# Varying a nanobody against a bacterial HMA domain-containing protein

The target, a bacterial HMA domain-containing protein: MAAPITYRLHVDGLSCPFCAYGLEKKLGEVDGVQSLETNIKDGTVTVTMKDGAPLSEVSAKQAVKAAGFSLRKLEPVQSAPAGQTK

The starting nanobody, numbered sequentially along its chain: QVQLVESGGGLVQAGGSLRLSCAASESTFSFDEMGWFRQAPGPEREFVATIYTSDGRTYYRNSVKGRFTISRDNAKNTVYLQMNNMKPEDTAVYYCAAERSLSSSSSGYEFYWGQGTQVTVSS

Computed backbone of the complex, before any changes:
């Protein structure tokens, strides 16, 4: 992949800004993470990886557990061509 | 300036209880949430509990659910953490925290931190 790989993490318990702060801190320590964006309404974190590096489910689950929450689902989101307006 | 002052820390035996207080220098309604983090010996500061100031919803880290209860007294601008059934792994410096939106400044959330209070659980 020429563009960075983006993943969406669905996290149980990610329901507040303080929850997100703790999670972002732990996820930001994972090798290869370029950027993070939390969506508290959806309980998700969008993780962009450097230079097409993959995010392993093991690493994601460990970081989420260390933050005090549970990873429900990890899915890749290839540089979506459309549609984040609004 | 916003000041958060923790109190109530100390030494407690395993299985015991302790209640932390956090007094804010301004109305708790000026924040969207207030809560607690803790830092054990080691690098990690971890989320413990939070309460939304508008509707009183609460959220907890998984490992303290059923043992810790966060509550508030808005008339006193104070948030409490009741810690029951304490375990040695609860030993940490506990920090009060407050958060509010800074949408007028476009910076997103602004976090405020207390100085921390030591809680030690002896086995």
């Amino acid at each position: 992949m020429a563009a960075p790989i983006t993943y969406r993490l669905h996290v149980d318990g990610l329901s507040c800004p303080f929850c997100a702060y703790g999670l972002e801190k732990k996820l930001g320590e994972v090798d290869g993470v370029q950027s993070l964006e939390t969506n508290i309404k959806d309980g998700t974190v969008t993780v962009t990886m450097k230079d097409g590096a993959p995010l392993s489910e093991v690493s994601a689950k460990q970081a989420v557990k260390a933050a005090g929450f549970s990873l429900r689902k990890l899915e890749p989101v290839q540089s979506a061509p459309a549609g984040q307006t609004k | 300036q916003v000041q958060l002052v923790e109190s109530g820390g100390g030494l407690v035996q395993a299985g015991g209880s302790l209640r932390l207080s956090c007094a804010a220098s301004e109305s708790t309604f000026s924040f969207d949430e207030m809560g607690w983090f803790r830092q054990a010996p080691g690098p990690e500061r971890e989320f413990v509990a939070t309460i939304y100031t508008s509707d009183g919803r609460t959220y907890y880290r998984n490992s303290v659910k059923g043992r810790f209860t966060i509550s508030r007294d808005n008339a006193k601008n104070t948030v409490y953490l009741q810690m029951n059934n304490m375990k040695p792994e609860d030993t940490a410096v506990y920090y009060c925290a407050a958060e509010r939106s800074l949408s007028s400044s476009s910076s997103g959330y602004e976090f405020y931190w207390g100085q921390g209070t030591q809680v030690t659980v002896s086995s």

All structures and binding effects here are computed, not measured, and may be mistaken.

## 1. p.Gly35Tyr, p.Tyr59Gln and p.Ala97Trp

The predicted affinity conferred by p.Gly35Tyr, p.Tyr59Gln and p.Ala97Trp falls far below that of the starting nanobody, which remains the parent sequence, the best design so far.

In the parent, binder Gly35 in CDR1 grazes target Phe18, and binder Ala97 in CDR3 rests against the same residue. Binder Tyr59 in CDR2 covers target Ser15 and Cys16. The variant cannot be placed reliably on the target. Two large rings may crowd the space for Phe18 while glutamine removes a useful aromatic surface, but no single mutation can be blamed.

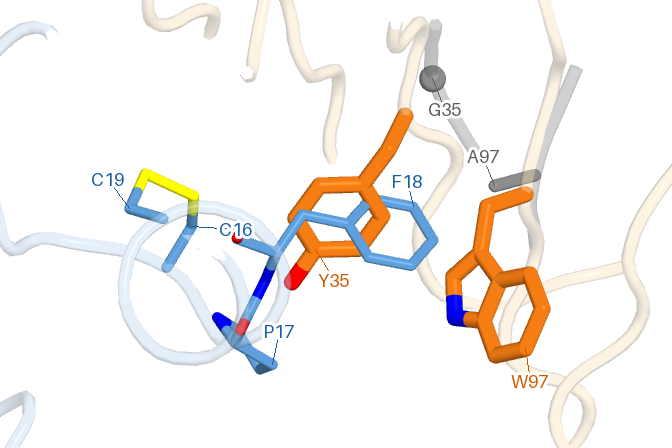
Mutations p.Ala97Trp and p.Gly35Tyr are laid onto the parent's pose, with old side chains in gray, new ones in orange, and target Cys16, Pro17, Phe18 and Cys19 in blue. These views use one predicted model apiece and draw its polar contacts as dashes; a bond that most other predictions lack is treated as absent in the text.

## 2. p.Tyr52Phe

For the p.Tyr52Phe variant, the computed verdict is a greatly improved binder. It becomes the parent sequence.

Binder Tyr52 in CDR2 lies against target Cys16 and Pro17 and hydrogen bonds to the backbone of target Ser15. Phenylalanine gives up that bond and keeps the packing. A hydroxyl must shed water to enter an interface, and this hydrogen bond may not repay that cost beside such nonpolar neighbours.

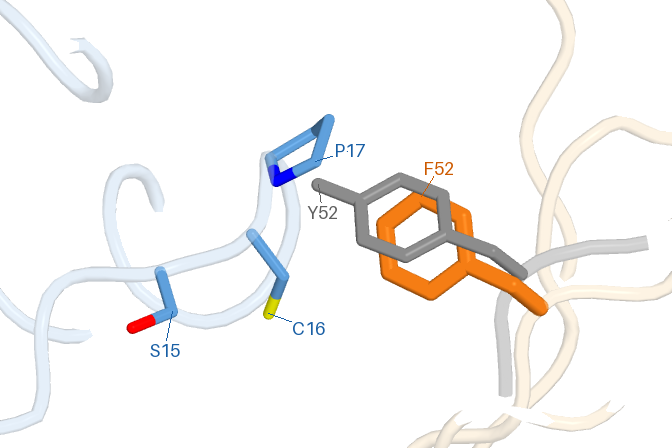
Mutation p.Tyr52Phe is shown beside target Ser15, Cys16 and Pro17.

## 3. p.Met34Tyr, p.Ala98Ile and p.Tyr109Phe

With p.Met34Tyr, p.Ala98Ile and p.Tyr109Phe, the binder's modelled hold on the target is about as tight as before. The parent sequence is kept.

Binder positions 34 in CDR1 and 98 in CDR3 only skim target Phe18, before and after, so their added bulk apparently goes elsewhere. At CDR3 position 109, phenylalanine meets target Pro17 as tyrosine does. The hydroxyl seems dispensable, although opposing effects among the mutations could cancel.

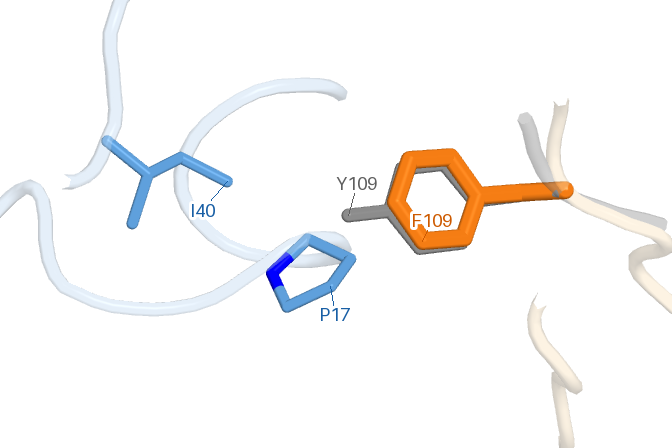
Mutation p.Tyr109Phe is shown with target Pro17 and Ile40.

## 4. p.Gly35Pro

Consider p.Gly35Pro. Relative to the parent sequence, predicted affinity is sharply lowered, and glycine stays.

The parent's light contact with target Phe18 gives way to a complex with no dependable arrangement. Proline adds bulk, restricts the backbone and removes its amide hydrogen, so it may distort the binder strand beside Phe18.

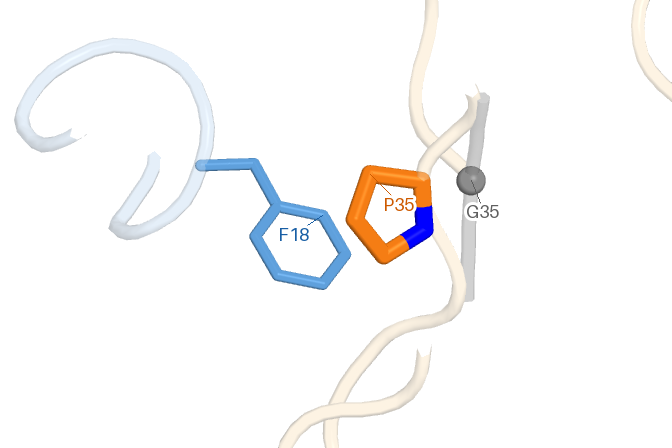
Mutation p.Gly35Pro is laid onto the parent's pose near target Phe18.

## 5. p.Phe111Tyr

The predicted affinity conferred by p.Phe111Tyr exceeds that of the parent sequence, and the mutation is carried forward.

Either ring at this CDR3 position sits against target Phe18 and Tyr21, so the contacts do not explain the gain. Tyrosine preserves the aromatic surface, and its hydroxyl might suit a partly exposed edge of the interface.

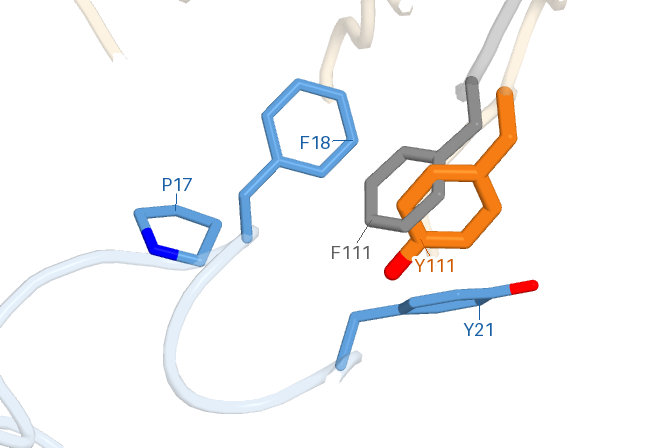
Mutation p.Phe111Tyr appears with target Pro17, Phe18 and Tyr21.

## 6. p.Tyr111Thr

For the p.Tyr111Thr variant, the predicted verdict is a severely impaired binder. The parent sequence stands.

Binder Tyr111 spans target Phe18 and Tyr21, whereas the threonine variant finds no convincing binding position. Short, branched and polar, threonine probably offers too little reach and too little nonpolar surface for these aromatic partners.

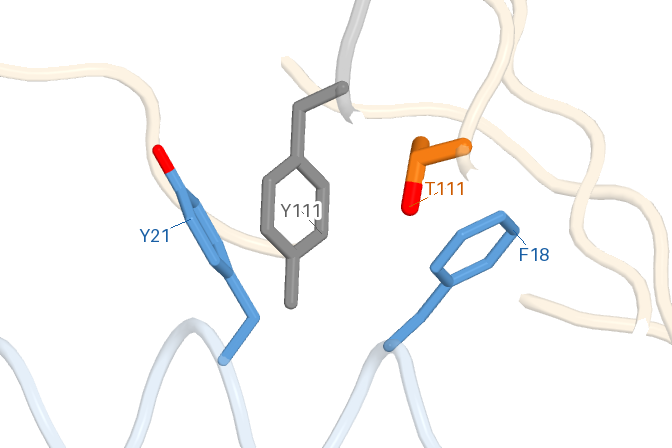
Mutation p.Tyr111Thr is shown beside target Phe18 and Tyr21.

## 7. p.Phe52Glu

The change is p.Phe52Glu, and the binder's expected hold on the target is much looser. Phenylalanine is retained.

Binder Phe52 covers target Cys16 and Pro17, but with glutamate the geometry of the complex becomes uncertain. A carboxylate is costly to bury, and neither of these target residues offers a positive charge to compensate, which plausibly accounts for the loss.

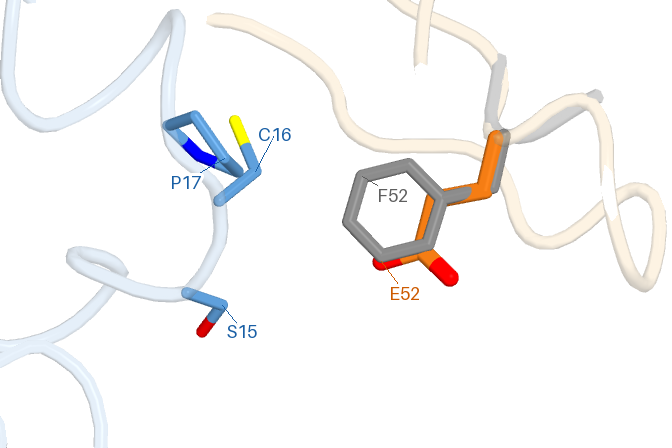
Mutation p.Phe52Glu is overlaid on the parent's pose with target Ser15, Cys16 and Pro17.

## 8. p.Tyr109Trp

Consider p.Tyr109Trp. Computed affinity drops far below that of the parent sequence, which is kept.

Binder Tyr109 leans on target Pro17, while tryptophan makes no consistent contact with the target. Aromatic faces often pair well with proline, but the larger double ring may not fit here in the orientation required.

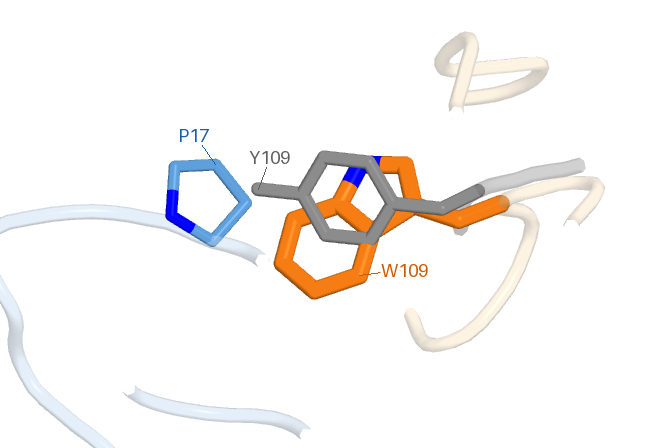
Mutation p.Tyr109Trp appears with target Pro17.

## 9. p.Tyr111Glu

The modelled affinity conferred by p.Tyr111Glu trails that of the parent sequence by a wide margin, so tyrosine stays.

The parent's ring engages target Phe18 and Tyr21, and the variant yields no trustworthy complex. Glutamate is longer than threonine, yet it ends in a charge that is probably a poor match for this aromatic patch.

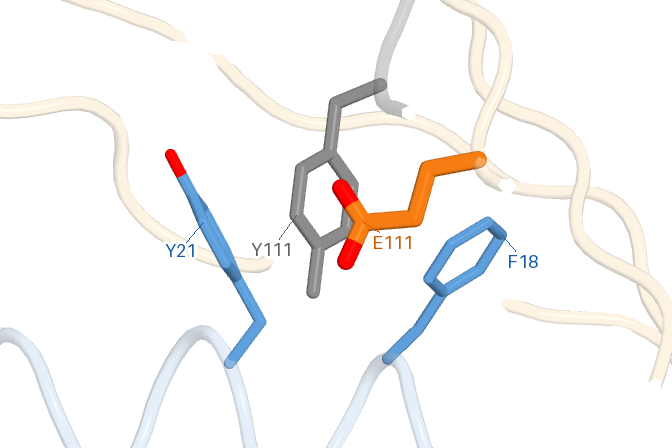
Mutation p.Tyr111Glu is shown with target Phe18 and Tyr21.

## 10. p.Glu33Asp

For the p.Glu33Asp variant, the computed verdict is a much weaker binder. The parent sequence is unchanged.

Binder Glu33 in CDR1 lies along target Pro17 and Phe18 and hydrogen bonds to the Phe18 backbone. Aspartate still touches Phe18 but loses both the bond and the Pro17 contact. Its charge is the same and its chain one carbon shorter, which suggests that reach is critical.

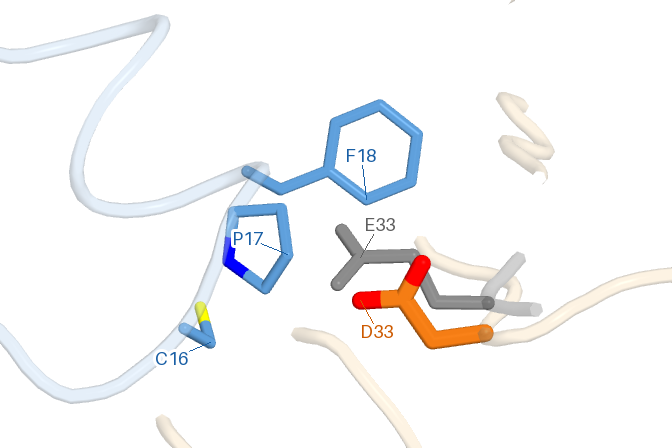
Mutation p.Glu33Asp is shown beside target Cys16, Pro17 and Phe18.

## 11. p.Thr50Ser, p.Ser54Arg and p.Tyr59Phe

The changes are p.Thr50Ser, p.Ser54Arg and p.Tyr59Phe, all in CDR2, and the predicted hold on the target is tighter. All three enter the parent sequence.

Binder Thr50 contacts target Cys16 and Phe18, whereas serine keeps only Phe18. Phenylalanine at binder position 59 retains tyrosine's contacts with target Ser15 and Cys16 and adds Cys19. Binder position 54 has no persistent target contact as either serine or arginine. Elsewhere, binder Glu33 now reaches target Cys16.

Trimming a methyl and a hydroxyl may let the target's cysteines settle more snugly against the binder, but the gain cannot be assigned to any one mutation.

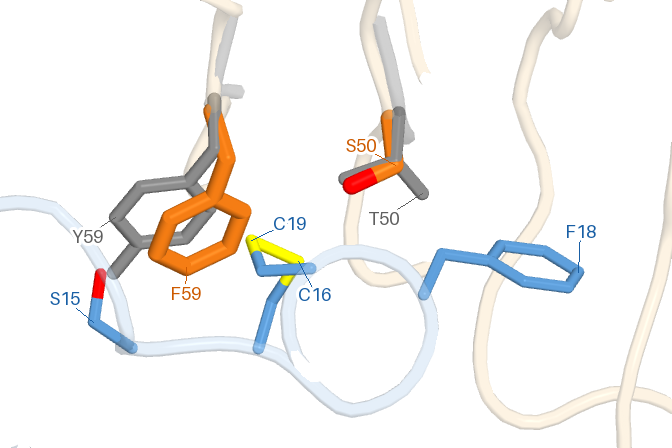
Mutations p.Tyr59Phe and p.Thr50Ser appear with target Ser15, Cys16, Phe18 and Cys19.

## 12. p.Gly35Asn

Consider p.Gly35Asn. Relative to the parent sequence, expected affinity is greatly lowered, and the mutation is dropped.

Binder Gly35 just brushes target Phe18, and with asparagine no reliable binding arrangement emerges. Taken with the proline variant, this suggests that glycine is valuable for the room it leaves. A residue can matter even when it makes little contact.

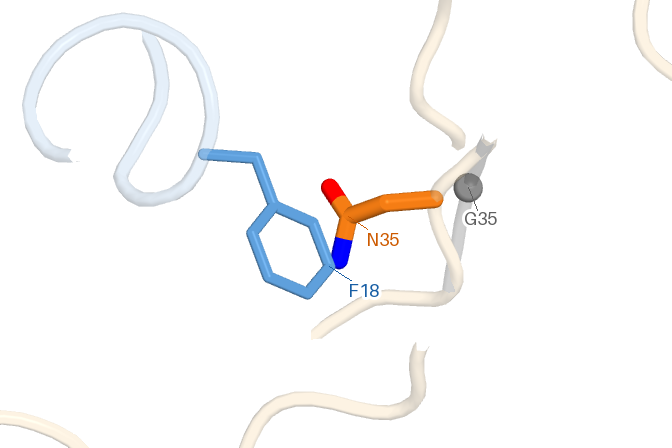
Mutation p.Gly35Asn is laid onto the parent's pose beside target Phe18.

## 13. p.Glu33Ile

The predicted affinity conferred by p.Glu33Ile lags far behind that of the parent sequence, which is retained.

Binder Glu33 contacts target Cys16, Pro17 and Phe18, while the isoleucine variant has no well-defined place on the target. Isoleucine offers nonpolar surface, but its side chain cannot hydrogen bond to the Phe18 backbone, a likely reason for the loss.

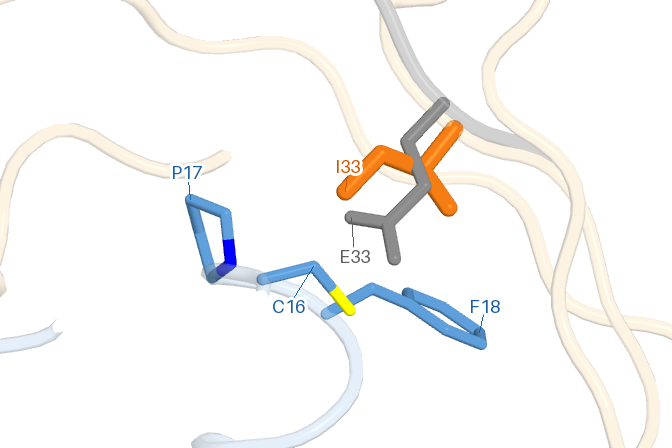
Mutation p.Glu33Ile is shown with target Cys16, Pro17 and Phe18.

## 14. p.Glu33Trp

For the p.Glu33Trp variant, the modelled verdict is a heavily impaired binder. Glutamate stays.

The parent's fit along target Cys16, Pro17 and Phe18 is replaced by an uncertain complex. Tryptophan has ample reach, but it lacks an oxygen to accept the backbone hydrogen bond, and its rigid rings may also crowd the site.

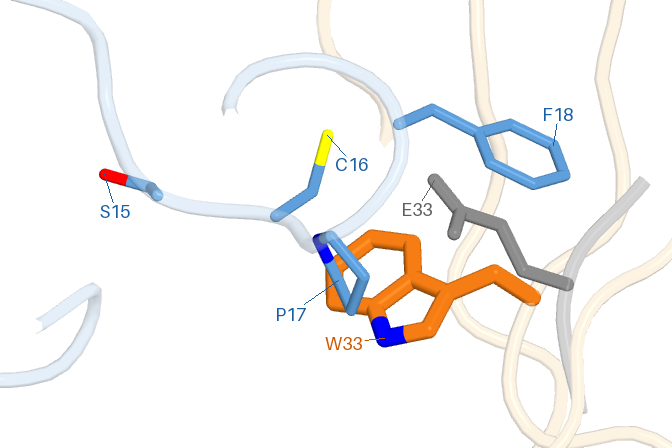
Mutation p.Glu33Trp appears beside target Ser15, Cys16, Pro17 and Phe18.

## 15. p.Glu33Lys

The change is p.Glu33Lys, and the computed hold on the target is far looser. The parent sequence stands.

Lysine is long and flexible like glutamate, yet the variant has no credible placement. Target Phe18 lies near the start of a helix, where free backbone amides favor a negatively charged acceptor. Glutamate probably fills that role, which a positively charged donor cannot.

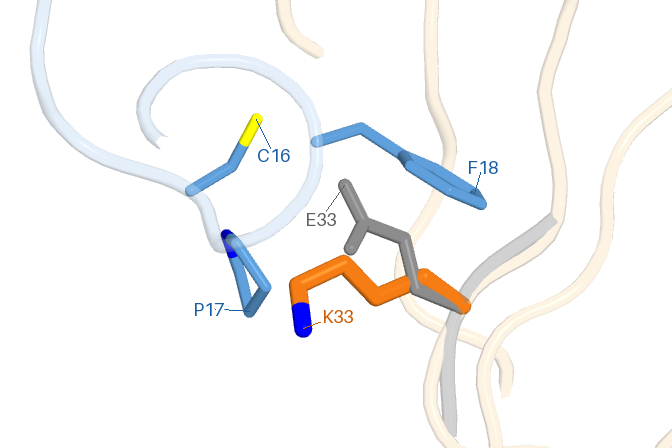
Mutation p.Glu33Lys is overlaid on the parent's pose with target Cys16, Pro17 and Phe18.

## 16. p.Ser50Arg

Consider p.Ser50Arg. Predicted affinity is steeply lowered relative to the parent sequence, so serine is kept.

Binder Ser50 tucks against target Phe18, and the arginine variant cannot be positioned with any certainty. This site accommodates serine and threonine, both small and neutral. Arginine probably forces bulk and charge into a confined space.

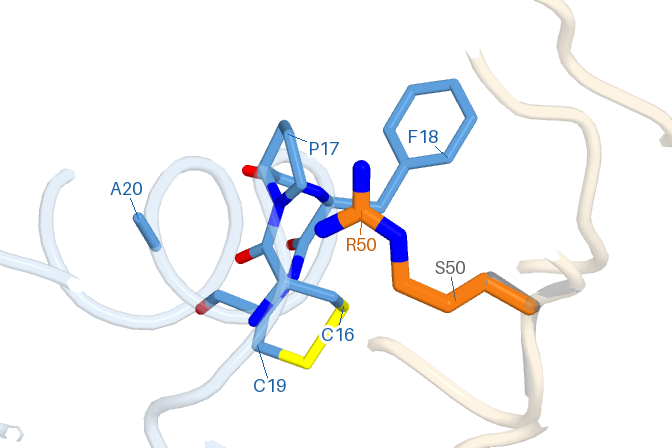
Mutation p.Ser50Arg is laid onto the parent's pose with target Cys16 through Ala20.

## 17. p.Tyr111Val

The predicted affinity conferred by p.Tyr111Val trails that of the parent sequence, which is kept.

Valine holds the contact with target Phe18 but loses target Tyr21. The setback is smaller than with threonine or glutamate. Since valine and threonine have nearly the same shape, nonpolar character seems to preserve part of the interaction, while a ring provides the reach to both partners.

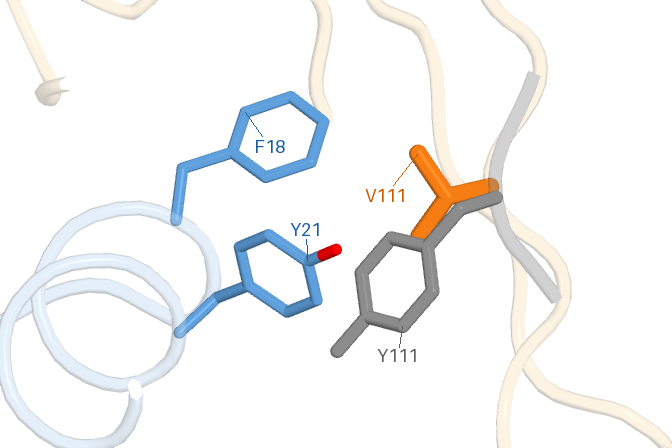
Mutation p.Tyr111Val is shown beside target Phe18 and Tyr21.

## The resulting design

The best design carries p.Thr50Ser, p.Tyr52Phe, p.Ser54Arg, p.Tyr59Phe and p.Phe111Tyr. It is predicted to bind far better than the starting nanobody, and its interface is modelled with confidence.

Its sequence: QVQLVESGGGLVQAGGSLRLSCAASESTFSFDEMGWFRQAPGPEREFVASIFTRDGRTFYRNSVKGRFTISRDNAKNTVYLQMNNMKPEDTAVYYCAAERSLSSSSSGYEYYWGQGTQVTVSS

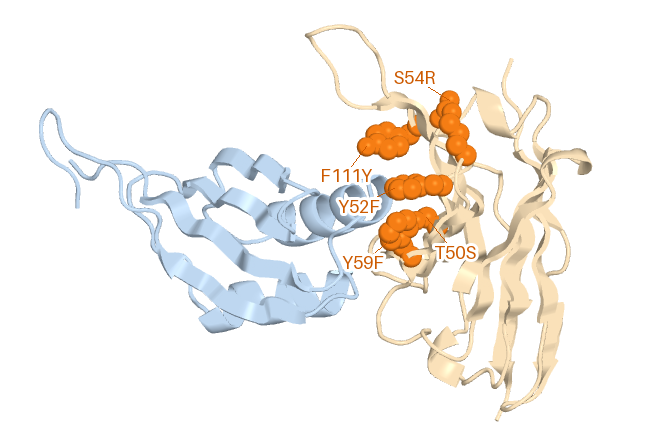
The whole complex shows the target in pale blue and the binder in pale orange, with side chains that differ from the start as orange spheres.

## What this target wants from a binder

The predictions favor a binder that surrounds target Phe18 and covers the neighbouring Cys16, Pro17, Cys19 and Tyr21 with aromatic rings. The binder's framework contributes Phe37, Phe47 and Trp113, along with hydrogen bonds from its Asn62 to target Gly68 and Ser70, though no variant tests these positions.

Among the binder positions that are varied, the predictions favor glutamate at 33 to reach the target's Phe18 backbone, phenylalanine at 52 against target Cys16 and Pro17, and tyrosine at 111 across target Phe18 and Tyr21. Binder position 109 suits a single ring against target Pro17. Serine at 50 and phenylalanine at 59 are favored as part of a set with arginine at 54.

The models also favor leaving room for target Phe18, with glycine at binder position 35, a small residue at 50 and, less certainly, alanine at 97. They argue against filling that space, shortening or replacing binder Glu33, putting a negative charge at 52 or 111, removing the ring at 111, or enlarging 109 to tryptophan.